# Minibinder design against a Vescimonas glycine reductase complex protein

Target sequence: MYLIVTNNPMAAKEFAGQGEVRLYPEDTYREILVRARDLVYIGHRLCNHPLYGSLRPHETPYRTVVLSDRPQTPDEEECLIMSEAITRIDTFTPPDRAKMPQRILEDYQMIDCSLVRNTFAF

Starting minibinder: SRAERIARAMRGVHDYLAENFDLSEEDIQLVVQYLKDHTLIELEDPEELTERDVRLILKLARRK

Backbone model:
């Protein structure tokens, strides 16, 4: 059904029934976007906005991108969405997970899941 | 209240889209609903949405 690329272990567990989950728990959110970009470049289609439609993408260390499970002819508009998203996040200082308490990390994991869950709620 | 802040933010997004994009009211409502469902609880600045962002959001909202 879907291909899900995430560094969030909570999302990997919650959404395991929605398709293939590729969990990279040591990746930064930027590295997740790069992986998703490369999949979009070979023809996977975006099922959510890679920044969640958020205008403050730097506050959380977590990212989950939901893609079509099969590639098609690459979509130029979605390729540009990905390159522009990466450029946008490069204007911010990334959060440092090593300096964040575990409780705060778990809160961000839960928020990431709540934002992604609506992708599947239809 | 939190609900009032969300409603004000959504009106701001609505007005921004209406002023800056050639969109029907129906399409504006689809974008607003998508952002309400898929963003952080409190929206920040709608003016950073690009035309490409809006086109993707409409494509995703229409698939539902």
């Amino acid at each position: 059904m879907y291909l899900i690329v995430t560094n969030n272990p909570m999302a990997a567990k919650e959404f395991a029934g929605q398709g293939e989950v590729r969990l990279y728990p040591e990746d930064t959110y930027r590295e997740i976007l790069v992986r998703a970009r490369d999949l979009v470049y070979i023809g996977h289609r975006l099922c959510n906005h890679p920044l969640y439609g958020s205008l403050r993408p730097h506050e959380t260390p977590y990212r989950t991108v939901v893609l079509s499970d099969r590639p098609q002819t690459p979509d130029e508009e979605e390729c540009l969405i990905m390159s522009e998203a990466i450029t946008r996040i490069d204007t911010f200082t990334p959060p440092d997970r090593a300096k964040m308490p575990q409780r705060i990390l778990e809160d961000y994991q839960m928020i990431d899941c709540s934002l992604v869950r609506n992708t599947f709620a239809f | 209240s939190r609900a009032e802040r969300i409603a004000r933010a959504m009106r701001g997004v609505h007005d921004y889209l209406a002023e800056n994009f050639d969109l029907s009211e129906e399409d504006i409502q689809l974008v607003v609903q998508y952002l309400k469902d898929h963003t952080l609880i409190e929206l920040e600045d709608p003016e950073e949405l690009t035309e490409r962002d809006v086109r993707l959001i409409l494509k995703l909202a229409r698939r539902k």

The site combined a target loop running from Arg45 to Arg56, an acid-rich stretch from Asp75 to Arg88, and a helical patch around Asn118. The 64-residue binder faced it with helix 2, helix 3 and the loop between them. All structures and effects described here were computed from predicted complexes, not measured.

## Helix 3 and its flanking loops

The first variant combined R52H and K64D. Binder Arg52 had lain against target Glu77, Leu80, Ile81 and Glu84, forming salt bridges with both glutamates, while Lys64 hydrogen-bonded to the backbone of target Asn118. The variant was predicted to bind worse than the starting design. It could not be placed reliably, but a short, mostly neutral histidine would be a poor substitute for arginine between acids.

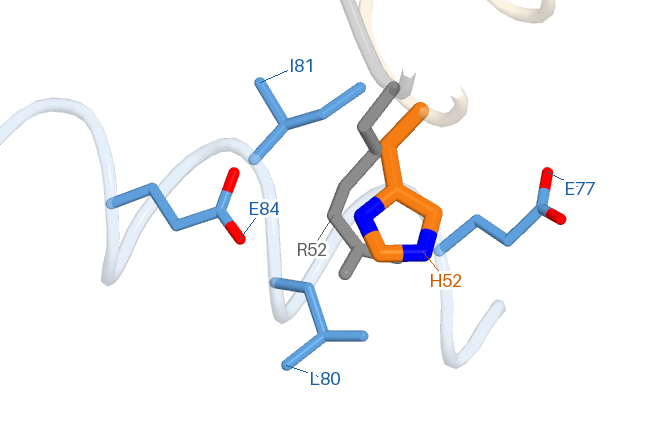
R52H near target Glu77, Leu80, Ile81 and Glu84, with the old side chain gray, the new one orange and target residues blue. Only one of the repeated predictions is pictured each time, with dashes for its possible hydrogen bonds; the text follows the consensus of the predictions, so the two can differ.

E48W, R55A and L56A came next. Binder Glu48 had touched target Leu55, Arg55 had paired with target Glu77, and Leu56 had rested on target Leu46, His49 and Ile81. Computed binding fell sharply. The pose was again uncertain, though the alanines plausibly cost both a charge pair and hydrophobic packing.

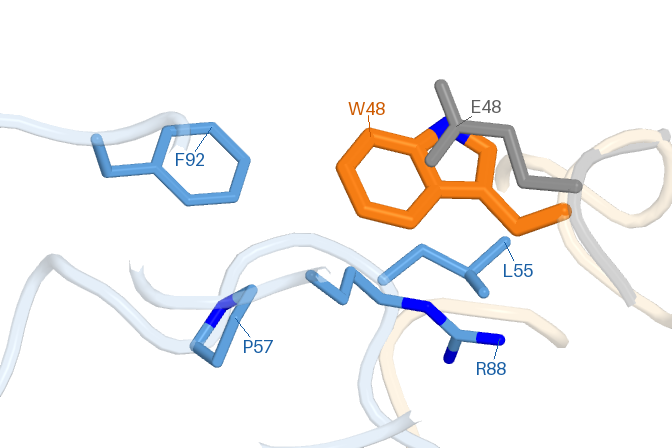
E48W, overlaid on the earlier pose, with target Leu55, Pro57, Arg88 and Phe92.

E44F and K59R each replaced a salt-bridging residue: Glu44 had paired with target Arg56, and Lys59 with target Asp75 and Glu78. The calculation favored this variant, which became the current lead. Binder Phe44, Thr39 and Leu49 now gathered on target Tyr52, and Leu40 met target Leu55. Binder Arg59 kept the Glu78 bridge and hydrogen-bonded to the target's Leu46 backbone, despite approaching its positive Arg45. Burying the tyrosine may have outweighed the lost charge pairs.

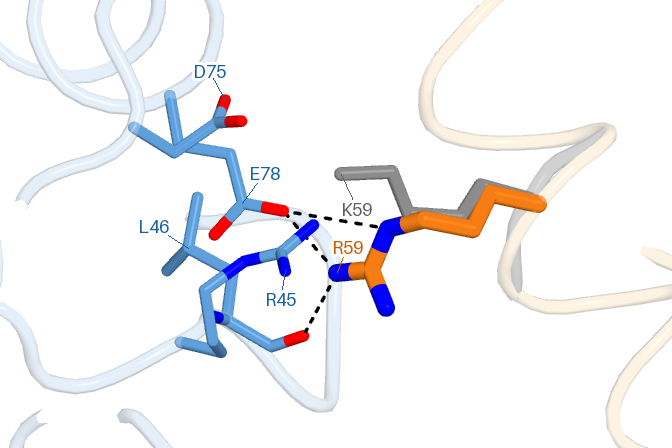
K59R with target Arg45, Leu46, Asp75 and Glu78.

R59N and R63I replaced that new arginine and another that lay against target Phe122. The pair was expected to hurt considerably. Neither replacement held a stable contact, suggesting that the end of helix 3 needed long, basic side chains to reach the target.

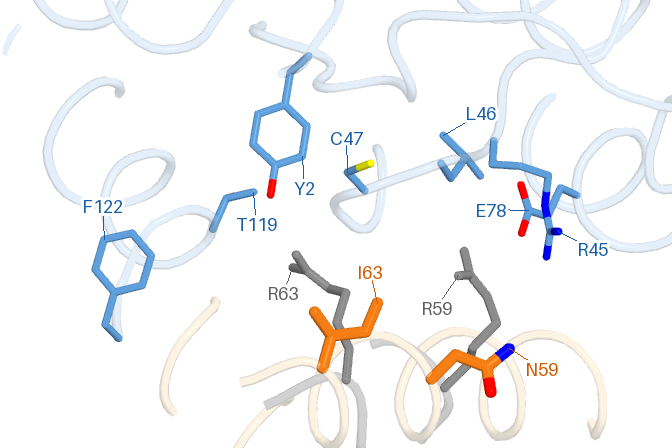
R59N and R63I near target Arg45, Leu46, Glu78 and Phe122.

Another variant carried T39G, R59K and K64R, at positions that had contacted target Tyr52, Leu46 and Glu78, and Asn118, respectively. It was predicted to bind much worse. Binder Lys59 bridged target Asp75 and Glu78 again, and Arg64 moved onto target Phe122. Binder Gly39 lost touch with the target as Leu40 shifted from target Leu55 to Tyr52, so a disturbed loop was one possible cause.

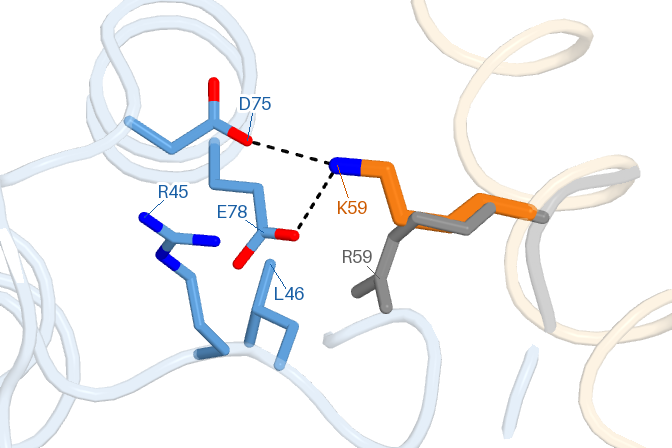
R59K with target Arg45, Leu46, Asp75 and Glu78.

## Helix 2 and the surface around target His49

H38Y, E48K and L56R were tried together. Binder His38 had leaned on target Asn118, Glu48 had engaged target Tyr52 and Arg88, and Leu56 still covered target Leu46, His49 and Ile81. The calculation strongly disfavored the combination. No dependable pose emerged, but lysine could have repelled target Arg88, and arginine would have brought charge into a largely nonpolar patch.

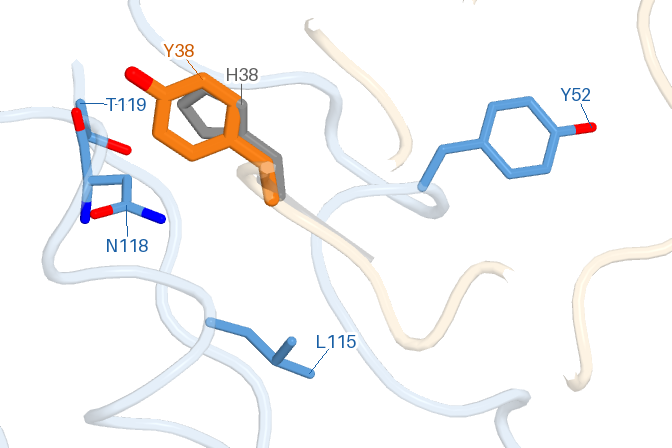
H38Y, overlaid on the earlier pose, with target Tyr52, Leu115, Asn118 and Thr119.

L56F changed the same leucine, alongside D37E and K64R at two positions hydrogen-bonded to target Asn118. Computed binding went up, and this variant became the current lead. Binder Phe56 kept the leucine's partners and added target Asn48 and Glu78, probably filling the patch more completely. Both Asn118 bonds survived, with added packing by binder Glu37 on that residue and Arg64 on target Phe122. Binder Arg59 traded its backbone bond for a bridge to target Asp75. No mutation could be credited alone.

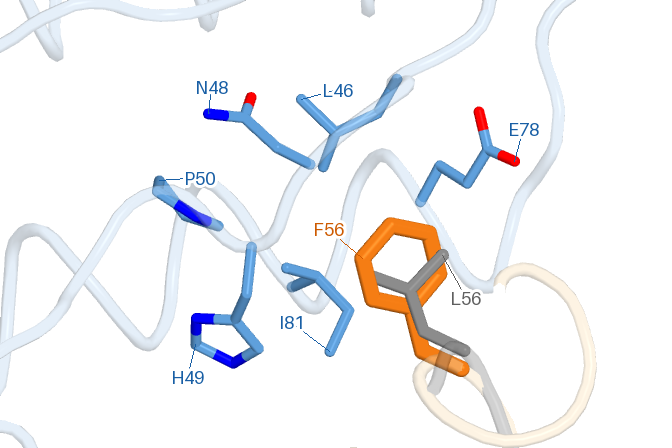
L56F with target Leu46, Asn48, His49, Pro50, Glu78 and Ile81.

E48K and F56P altered a glutamate that now only grazed target Arg88 and the phenylalanine over target His49. The result was computed to be highly unfavorable. The binder adopted a different pose, with Pro56 against target Asp107, Met110 and Ile111. Proline likely distorted helix 3 as well as removing the ring.

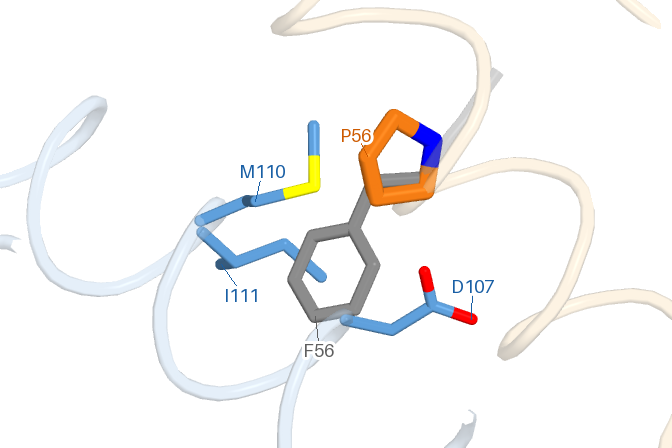
F56P with target Asp107, Met110 and Ile111, the old binder overlaid on the new pose.

In helix 2, Y34R and E37K replaced residues that hydrogen-bonded to target His49 and Asn118, respectively. Predicted binding dropped steeply. Binder Lys37 preserved the Asn118 contacts, whereas Arg34 lost the bond to the His49 backbone and merely brushed target Cys47. Binder Arg64 also switched from target Asn118 to Thr119. Losing the tyrosine seemed the likelier cause, though the added positive charge may have mattered.

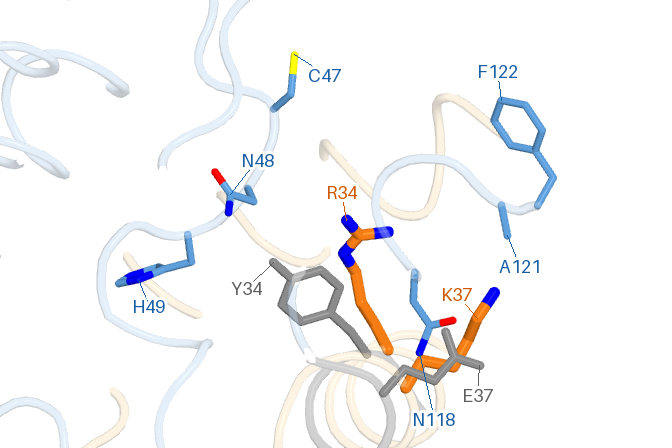
Y34R and E37K near target Cys47, Asn48, His49 and Asn118.

L40E, F56Y and R63K followed. Binder Leu40 had touched target Leu115, Phe56 had covered the His49 patch, and Arg63 had sat near target Arg45. This variant was expected to bind far worse. Binder Tyr56 gained a bond to the target's Leu46 backbone but left Asn48, Glu40 lay on target Leu55, and Lys63 stayed near target Arg45. Hydrogen bonds from binder Tyr34 and Arg64 disappeared. Extra polarity against nonpolar surfaces may have unsettled the fit.

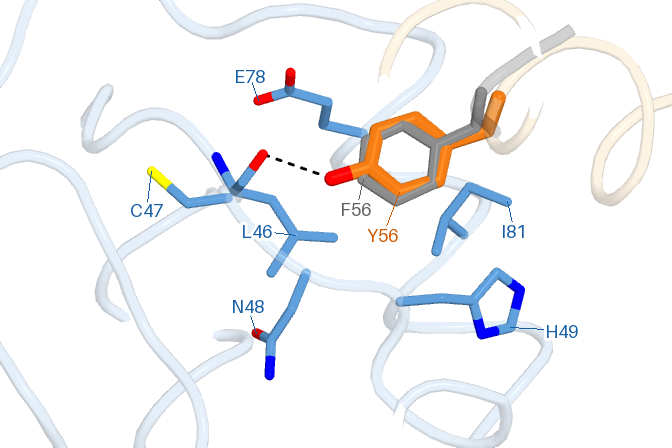
F56Y with target Leu46, Cys47, Asn48, His49, Glu78 and Ile81.

## The connecting loop and the target's acidic helix

V13I changed a helix 1 residue with no lasting target contact, while L43G changed a loop residue whose backbone bonded to target Arg56. The variant was predicted to bind better and became the current lead. Binder Ile13 remained out of contact and Gly43 hardly reached target Arg56. However, binder His38 and Thr39 gained hydrogen bonds to the target's Ser54 backbone, and Leu35 settled on target Tyr52. Glycine's flexibility may have let the loop seat more closely, although the isoleucine could have helped through the core.

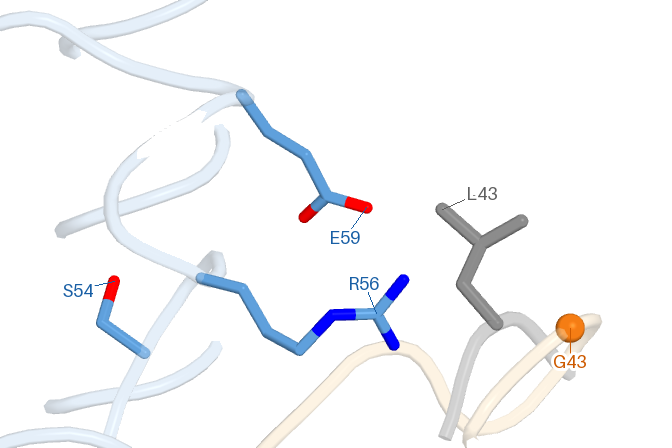
L43G with target Ser54, Arg56 and Glu59.

E48W, R52V and R55Y removed a hydrogen bond to target Tyr52 and the arginines paired with target Glu77 and Glu84. Computed binding went down substantially. Binder Trp48 reached target Arg88 and Phe92, Val52 retained only target Leu80 and Ile81, and Tyr55 found no steady partner. Helix 2 lost contacts too. The new hydrophobic contact apparently could not make up for these losses.

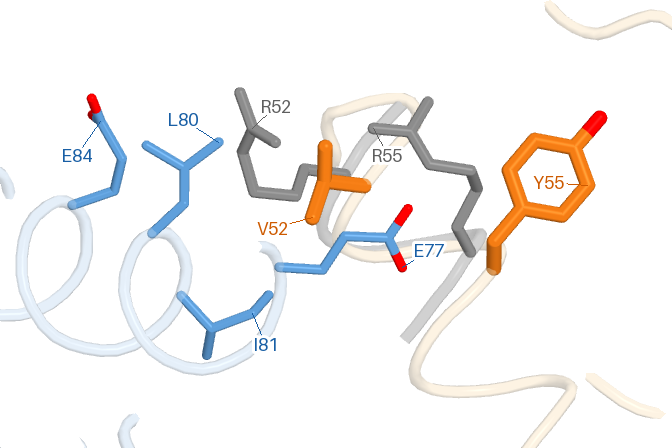
R52V and R55Y with target Glu77, Leu80, Ile81 and Glu84.

The next mutations were T39I, E48D and L60Y. Binder Thr39 had contacted target Tyr52 and Ser54, Glu48 had bonded to target Tyr52, and Leu60 had rested on target Cys47 and Asn48. They were strongly disfavored by the calculation. Binder Ile39 packed on target Tyr52 and Gly53, Asp48 paired with target Arg56, and Tyr60 swapped target Asn48 for Phe122. Backbone bonding moved from target Ser54 to Gly53, suggesting that the loop slipped without the threonine hydroxyl.

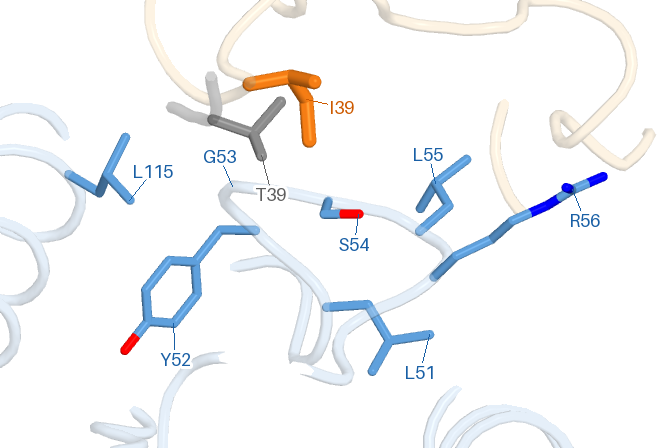
T39I with target Tyr52, Gly53, Ser54, Leu55 and Arg56.

R52K and R59M changed the arginine bridging target Glu77 and Glu84 and the one bridging target Asp75 and Glu78. A large loss of binding was predicted. Binder Lys52 held only target Leu80 and Glu84, and Met59 scarcely touched the target. Relief from repulsion by target Arg45 apparently did not repay the missing salt bridges.

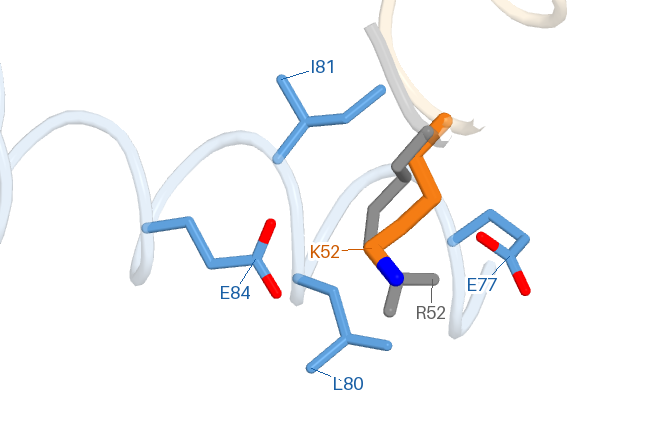
R52K with target Glu77, Leu80, Ile81 and Glu84.

L40F and E42K altered a leucine lying on target Leu55 and a glutamate with no regular partner. The pair was computed to be unfavorable. Binder Phe40 only skimmed target Leu55 and Leu115, Lys42 remained free, and helix 2 lost contacts with target His49, Tyr52 and Ser54. The larger ring may have fitted the loop poorly.

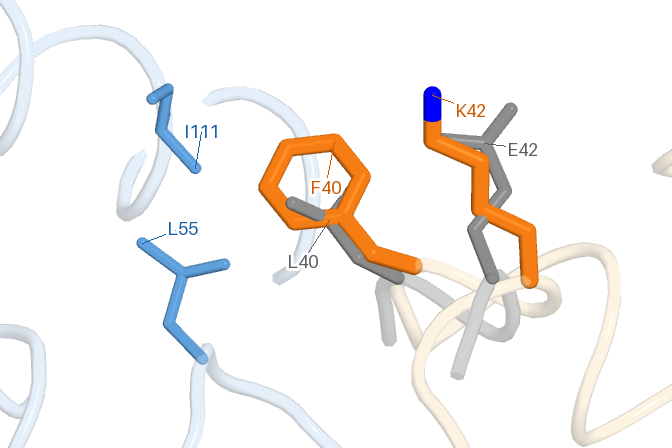
L40F and E42K with target Leu55 and Ile111.

H38Y was then paired with D53L. Binder His38 had contacted target Gly53, Ser54 and Asn118, while Asp53 had hydrogen-bonded to target His49 and paired with Arg88. The variant was expected to bind much worse. Binder Tyr38 engaged target Asn118 and Thr119, but the Ser54 bonds vanished, and Leu53 simply packed on target His49. Binder Glu48 took over the Arg88 bridge, which apparently did not offset the lost polar contacts.

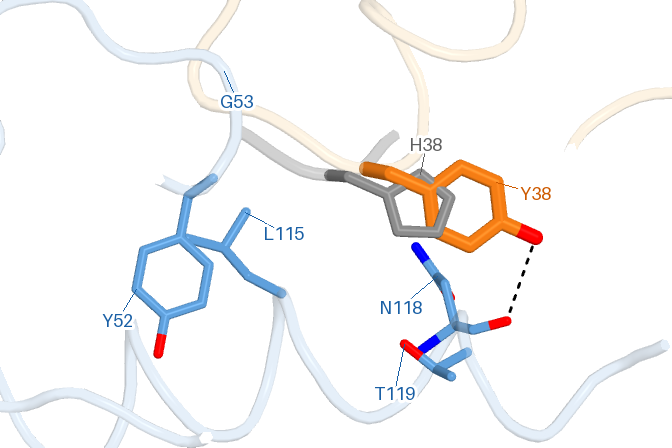
H38Y with target Tyr52, Gly53, Leu115, Asn118 and Thr119.

## The interface as a whole

The best design carried V13I, D37E, L43G, E44F, L56F, K59R and K64R. It had a confidently modelled interface and was predicted to bind far better than the start.

Final sequence: SRAERIARAMRGIHDYLAENFDLSEEDIQLVVQYLKEHTLIEGFDPEELTERDVRFILRLARRR

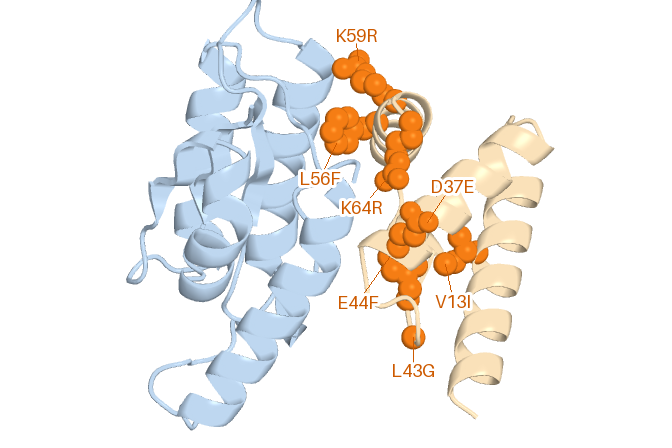
The final complex, with the target pale blue, the binder pale orange and mutated side chains as orange spheres.

Every variant combined mutations, so preferences at single positions remained inferences. The predictions favored binder arginines at 52, 55 and 59 against the target's acids, and Phe56 and Leu60 over target Leu46 to His49. Binder Tyr34 and Asp53 supplied hydrogen bonds to target His49, while positions 37 and 64 held target Asn118. Around target Tyr52 and Ser54, the calculations favored packing from binder Leu35, Phe44 and Leu49, hydrogen bonds from His38, Thr39 and Glu48, and a loop containing Leu40 and Gly43.

The predictions argued against shortening or neutralizing the helix 3 arginines, placing alanine, proline or more polar side chains at 56, and making substitutions at 38 to 40 that disturbed the fit against the target loop.